# Varying a minibinder against an SMI1-KNR4 protein

The target, an SMI1-KNR4 cell-wall protein from Micromonosporaceae: MSAHEDAEEFIRLVRANSQIANIAGGCDEDLIARAEAQLGLSLPLTYREFLRQLGECDIAGEEFYGVWARDDDRNVLFGAVRMTLEARRTSAMPAALVVFMSDGMGGLYAMDTAASDEEGEAPVVLWEPGGSIPGSILERAADSFGGFALKRTKRALAALQ

The starting design, an 84-residue minibinder: SGERRRLERRKRELQSELLTIRKMAMAVNRVARYLLRTIPPGAGAPQAIDFVYNAKIAIMNVLDRIHDGLPEQDEDVVEQLARL

A model of the two together, with the target as the first chain:
Amino acid sequence: MSAHEDAEEFIRLVRANSQIANIAGGCDEDLIARAEAQLGLSLPLTYREFLRQLGECDIAGEEFYGVWARDDDRNVLFGAVRMTLEARRTSAMPAALVVFMSDGMGGLYAMDTAASDEEGEAPVVLWEPGGSIPGSILERAADSFGGFALKRTKRALAALQ
Amino acid sequence: SGERRRLERRKRELQSELLTIRKMAMAVNRVARYLLRTIPPGAGAPQAIDFVYNAKIAIMNVLDRIHDGLPEQDEDVVEQLARL
């Protein structure tokens, strides 16, 4: 399946399992543009679709940081923007990485936008604050956000069967 | 067989524990997002927002550690069932 098809199935699974999921609510284009401006980069296409459709979500214990803001101040962004900027500030994480999930042990799954492919997708890598070195080869967890999100969600749901 | 029934009961027990942890994670995220959205604007709002956000992250990290303790047990039971 393509990254786009993976992302569509991921979104479908989140919506189909609302009894064990939270959905923050989809982002408009202005909010996505604010996120890209604050991060200084263009977001991978399947991640943008996730933002448009869900905004941010968790499902079966898997939290996918998205983008949201308070109604009274849309310049202060939460989720992936906050987590990415904090990681840049505290761990020398390269500016091309966008954090979207914690590994639960202090590591951060991130999209590496410096390695984007011709389809507008970035690989998912693991950044370990205090261990990873800028410029080093990082552990690659997936070829795209869409593929990563679908695989993690299917695994989490299967464990409950 | 008695072994199969024991393993199936253990599998259901582990799945119930896992579901409980995941529902706790869902509730924590829901409450945190509600609090972050509803803190009144004002001089103390940035500090209150930071506190809620960091508390949510800390609780989620604890739940992740508890969850990581379950998958090894669940995989062992699933592997044993597959051999039956």

The binder lays two helices across a site with an acidic middle, formed by target D58, E62 and E63. To one side, the target offers I20 and the end of its last helix, around L160. To the other lie its aromatic W68 and F78, along with R82 and M83.

Nothing here has been tested at the bench: structures and effects on binding are all computed. Each design is made from and compared with the parent, meaning the best design so far.

## The two ends and the acidic middle

Problem: Binder Q15 hydrogen-bonds to the backbone of target Q161, while the backbone of binder I39, in the loop, bonds to target R70. What do Q15L and I39Q do together?

Solution: The design underperforms the parent by a wide margin in silico and is dropped. It has no reliably predicted placement, so its contacts cannot be read. Leucine's inability to form a side-chain hydrogen bond may matter, but either change could be responsible.

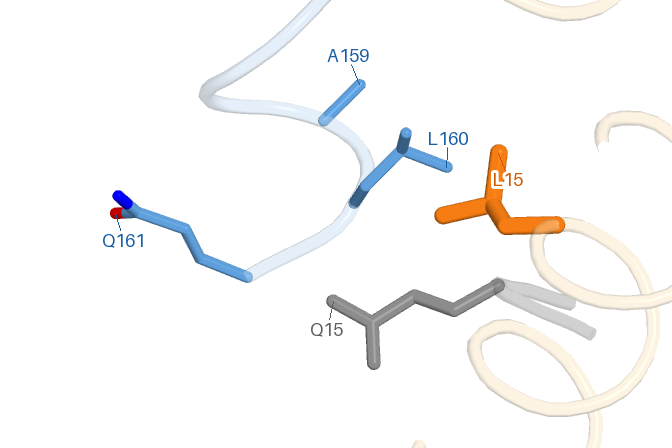
Q15L laid onto the parent's pose, with the old side chain gray, the new one orange, and target A159, L160 and Q161 blue. Only one of the repeated predictions is pictured each time, with dashes for its possible hydrogen bonds; the text goes by what most predictions agree on, which may be fewer bonds.

Problem: Binder M26, on helix 1, rests against target I20 and A21, and binder D64, on helix 2, against target G104. How does M26V with D64K fare?

Solution: It outperforms the parent in silico, and both changes carry forward. V26 keeps target I20 and a backbone bond to N22. K64 forms a salt bridge with target E62 and touches D103 and G104, though it nears the positive R152. Removing an aspartate from acidic surroundings plausibly helps, but this design cannot separate the two changes.

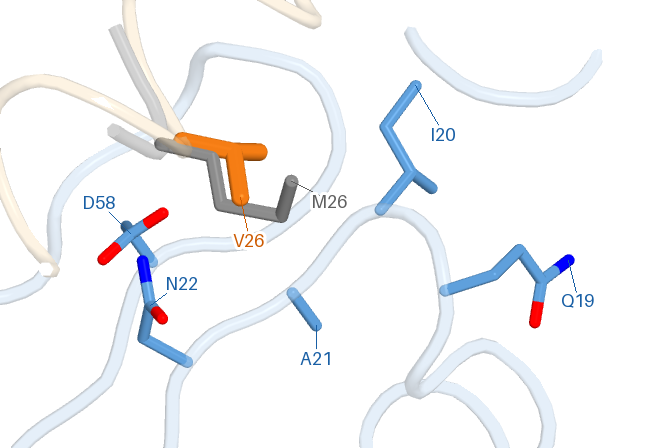
M26V beside target I20, A21 and N22.

## Around target W68 and E62

Problem: Binder R37, late in helix 1, leans on target W68. Does R37K make a difference?

Solution: The computed result is about even, so R37 stays. Lysine leans on the same ring, suggesting that either long, positive side chain serves.

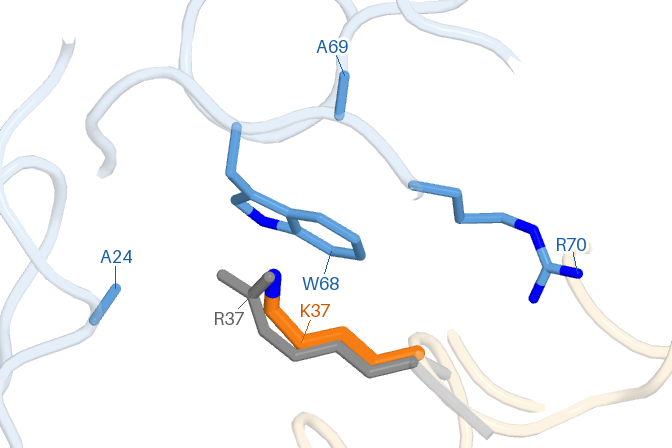
R37K near target A24, W68 and R70.

Problem: Binder D68, on helix 2, sits close to another negative charge, target E62. What follows from D68S?

Solution: The design ties with the parent in silico and is set aside. Serine makes no lasting target contact, and the repulsion it removes is probably minor.

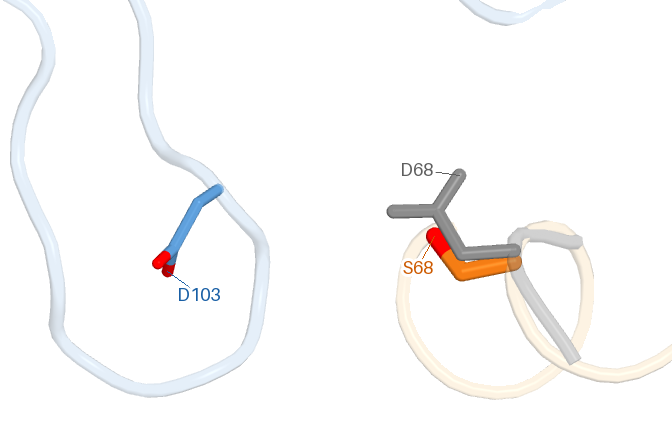
D68S with target D103.

Problem: Binder R33, on helix 1, touches target A24 and forms a salt bridge with E56. Binder P41, in the loop, grazes target R70 and D72. What happens with R33T and P41R?

Solution: In silico, the pair underperforms badly, and the parent stands. The binder settles in a different position, with T33 hydrogen-bonding to target E63 and R41 against target W68 and D71. Losing the salt bridge or the proline's stiffness could explain this, but neither is tested alone.

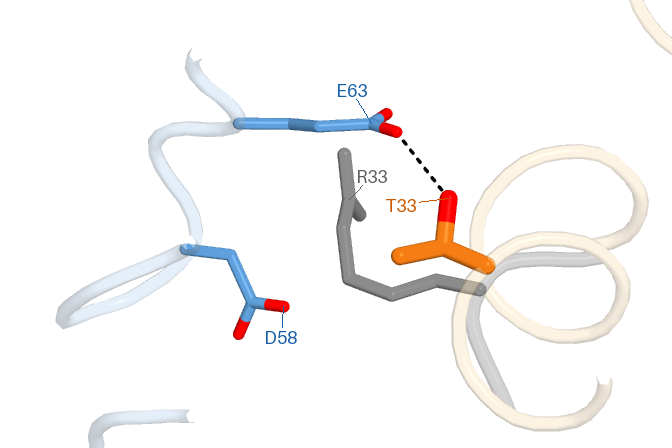
R33T near target D58 and E63, with the parent laid onto the new pose.

## The acidic pair and the patch at target I20

Problem: Binder K64 pairs with target E62, touches D103 and G104, and lies near R152. What does K64Y do?

Solution: Predicted performance holds level, and K64 remains. Tyrosine touches only target G104. Elsewhere, binder R22 trades its contacts with target A156 and L160 for a salt bridge to E62. Position 64 apparently needs no positive charge, perhaps because R22 compensates.

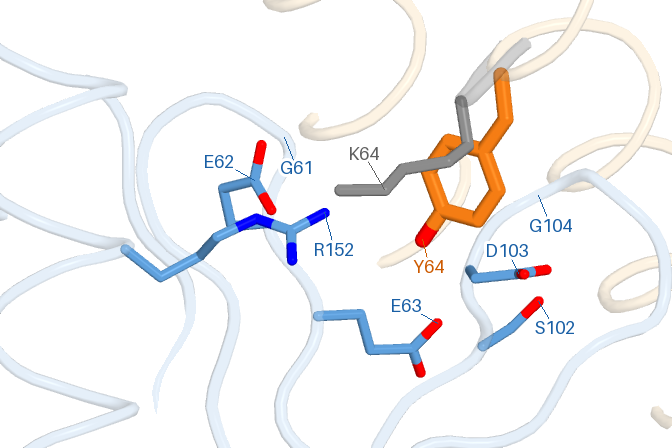
K64Y among target E62, D103, G104 and R152.

Problem: Binder K56, midway along helix 2, forms a salt bridge with target E63. How does K56Y compare?

Solution: This design underperforms in silico, so lysine is retained. Tyrosine hydrogen-bonds to target E63, but a neutral hydroxyl is probably a poor substitute for a positive charge on such an acidic surface.

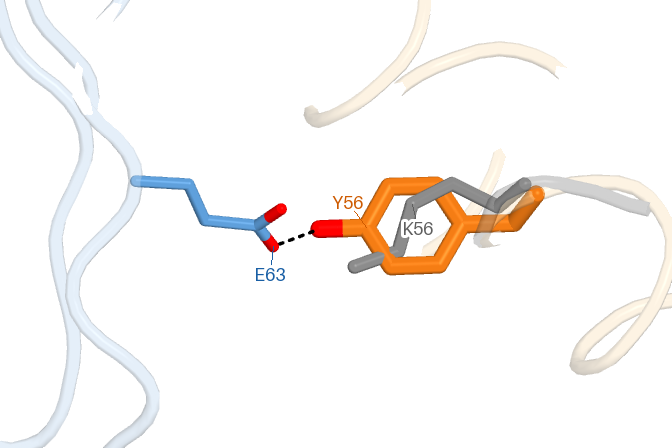
K56Y facing target E63.

Problem: Binder R22, on helix 1, hydrogen-bonds to the backbones of target A60 and A156 and lies against A60 and L160. What comes of R22I?

Solution: The change outperforms the parent in silico and is kept. Isoleucine gives up those bonds and nestles among target I20, A60 and L160, while binder N29 gains a hydrogen bond to target E63. This largely nonpolar patch likely suits a hydrocarbon better than a charge that must shed water to fit.

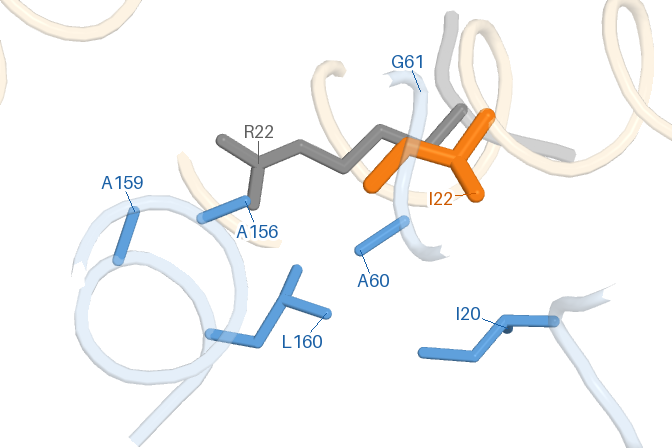
R22I among target I20, A60, A156 and L160.

## The surface around target R82

Problem: Binder Y53, on helix 2, contacts target F78 and R82 and hydrogen-bonds to the backbone of G79. What does the larger ring of Y53W bring?

Solution: It roughly matches the parent in silico and is not adopted. Tryptophan covers target F78, G79, R82 and M83 and bonds to E86, while binder N54 loses its bond to target R82. The gains and losses may cancel.

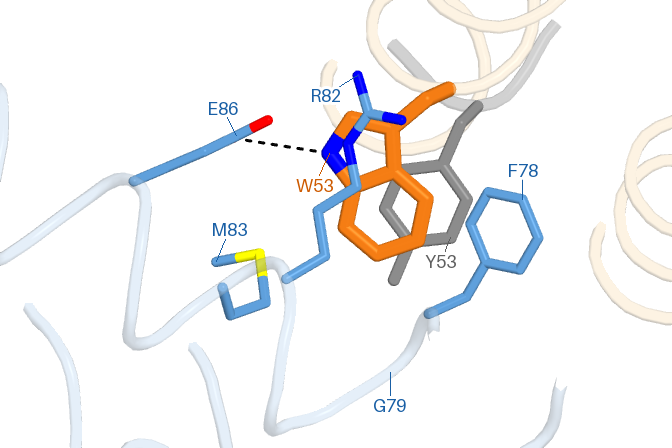
Y53W against target F78, G79, R82, M83 and E86.

Problem: Binder N54 hydrogen-bonds to target R82, and binder I57 sits against target Y65 and M83. Where do N54Q and I57V leave the design?

Solution: It lands about level in the predictions, and the parent continues. Q54 has no stable target partner, and the smaller V57 keeps only target M83. The lost contacts seem dispensable, though a new one between binder L36 and target F78 may offset them.

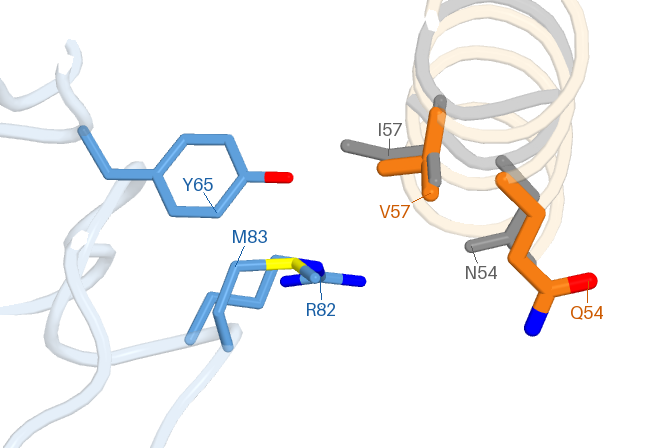
N54Q and I57V near target Y65, R82 and M83.

## Target I20 and the target's last helix

Problem: Binder V26 touches target I20 and A21, and its backbone bonds to N22. What if V26M restores the starting residue?

Solution: Little shifts in silico, so valine stays. Methionine keeps those contacts and also presses against target N22. Since either residue serves, the earlier gain from M26V with D64K probably comes mostly from replacing the aspartate.

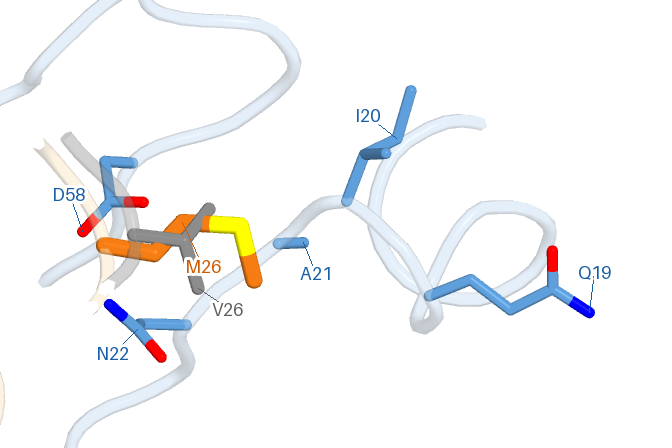
V26M beside target I20, A21 and N22.

Problem: Binder K11, early in helix 1, only brushes target Q161. What is the effect of K11Y?

Solution: The two designs are computed to be on a par, and K11 is retained. Tyrosine merely skims target A159 and Q161, likely too lightly to bury much of its ring.

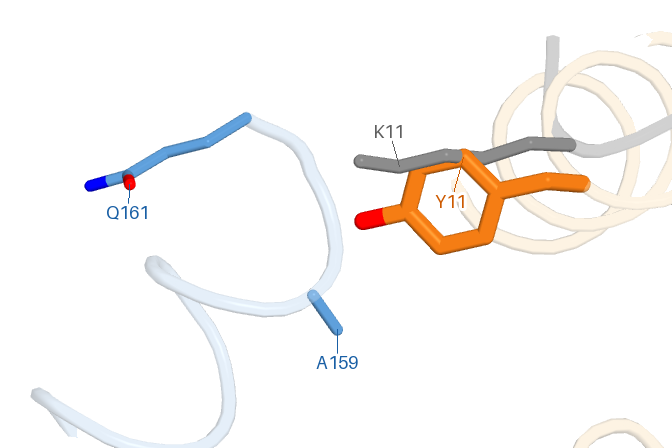
K11Y near target A159 and Q161.

Problem: Binder P71 lies in helix 2 and has no consistent contact with the target. How does P71L fare?

Solution: The design outperforms in silico and becomes the parent. Leucine lies against target R155. Binder H67 now reaches target G61, and binder K11 and D74 both engage target A159. Leucine may help directly, and removing a proline may also let the helix sit more snugly.

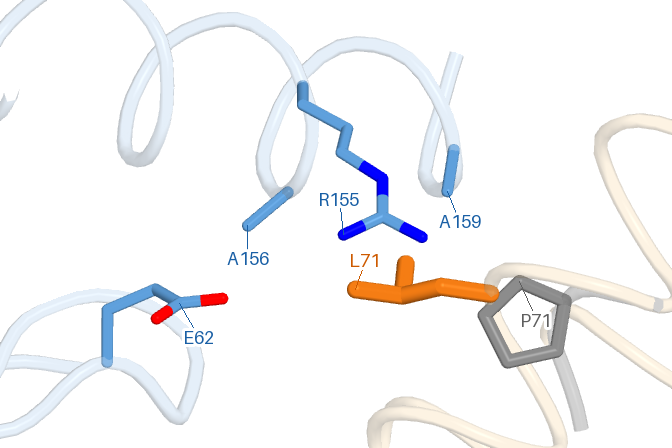
P71L near target E62, R155, A156 and A159.

## Along helix 2 to the aromatic side

Problem: Binder M60 rests on target E63, while binder N61 hydrogen-bonds to target S102 and touches G104. What do M60Q and N61D do?

Solution: Together they draw with the parent in silico, and neither is kept. Q60 hardly reaches target E63, while D61 preserves both of the asparagine's contacts, presumably because their shapes are so alike.

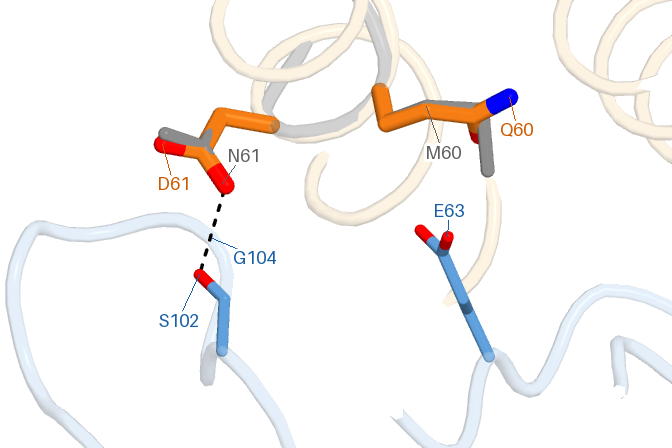
M60Q and N61D with target E63, S102 and G104.

Problem: Binder R37 touches target W68 and bonds to the backbone of A24, while binder Y53 meets target F78, G79 and R82. What happens when R37K and Y53W are combined?

Solution: The predicted outcome is much the same, leaving the parent in place. K37 keeps target W68 and adds a salt bridge to D71 and a bond to the backbone of A69. W53 again reaches target M83 and E86. The contacts do not explain why these additions bring no gain.

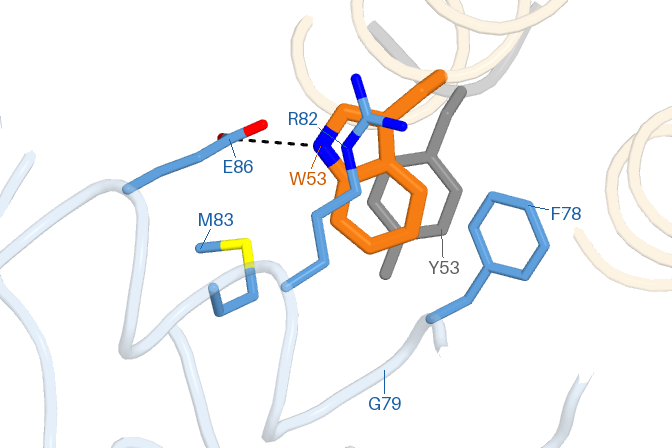
Y53W in the combined design, with target F78, R82, M83 and E86.

## The whole interface

The best design carries R22I, M26V, D64K and P71L, and it far outperforms the start in silico.

Its sequence: SGERRRLERRKRELQSELLTIIKMAVAVNRVARYLLRTIPPGAGAPQAIDFVYNAKIAIMNVLKRIHDGLLEQDEDVVEQLARL

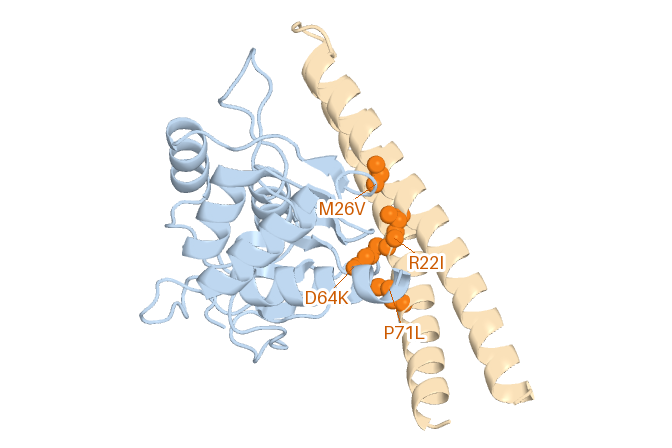
The final complex, with the target pale blue, the binder pale orange, and R22I, M26V, D64K and P71L as orange spheres.

The predictions favor nonpolar side chains near the target's last helix: isoleucine at binder position 22, against target I20, A60 and L160, and leucine at 71, against target R155. Across the acidic middle, they favor lysine at binder position 56, paired with target E63. Position 64 accepts lysine or tyrosine, both apparently preferable to aspartate.

Other binder positions allow a choice: valine or methionine at 26, arginine or lysine at 37, and tyrosine or tryptophan at 53. Extra contacts there bring no predicted advantage.

The predictions argue against arginine at 22, proline at 71 and tyrosine at 56. They also favor preserving binder Q15, R33 and the loop residues I39 and P41, although the large losses there come from paired changes and cannot be pinned on any one residue.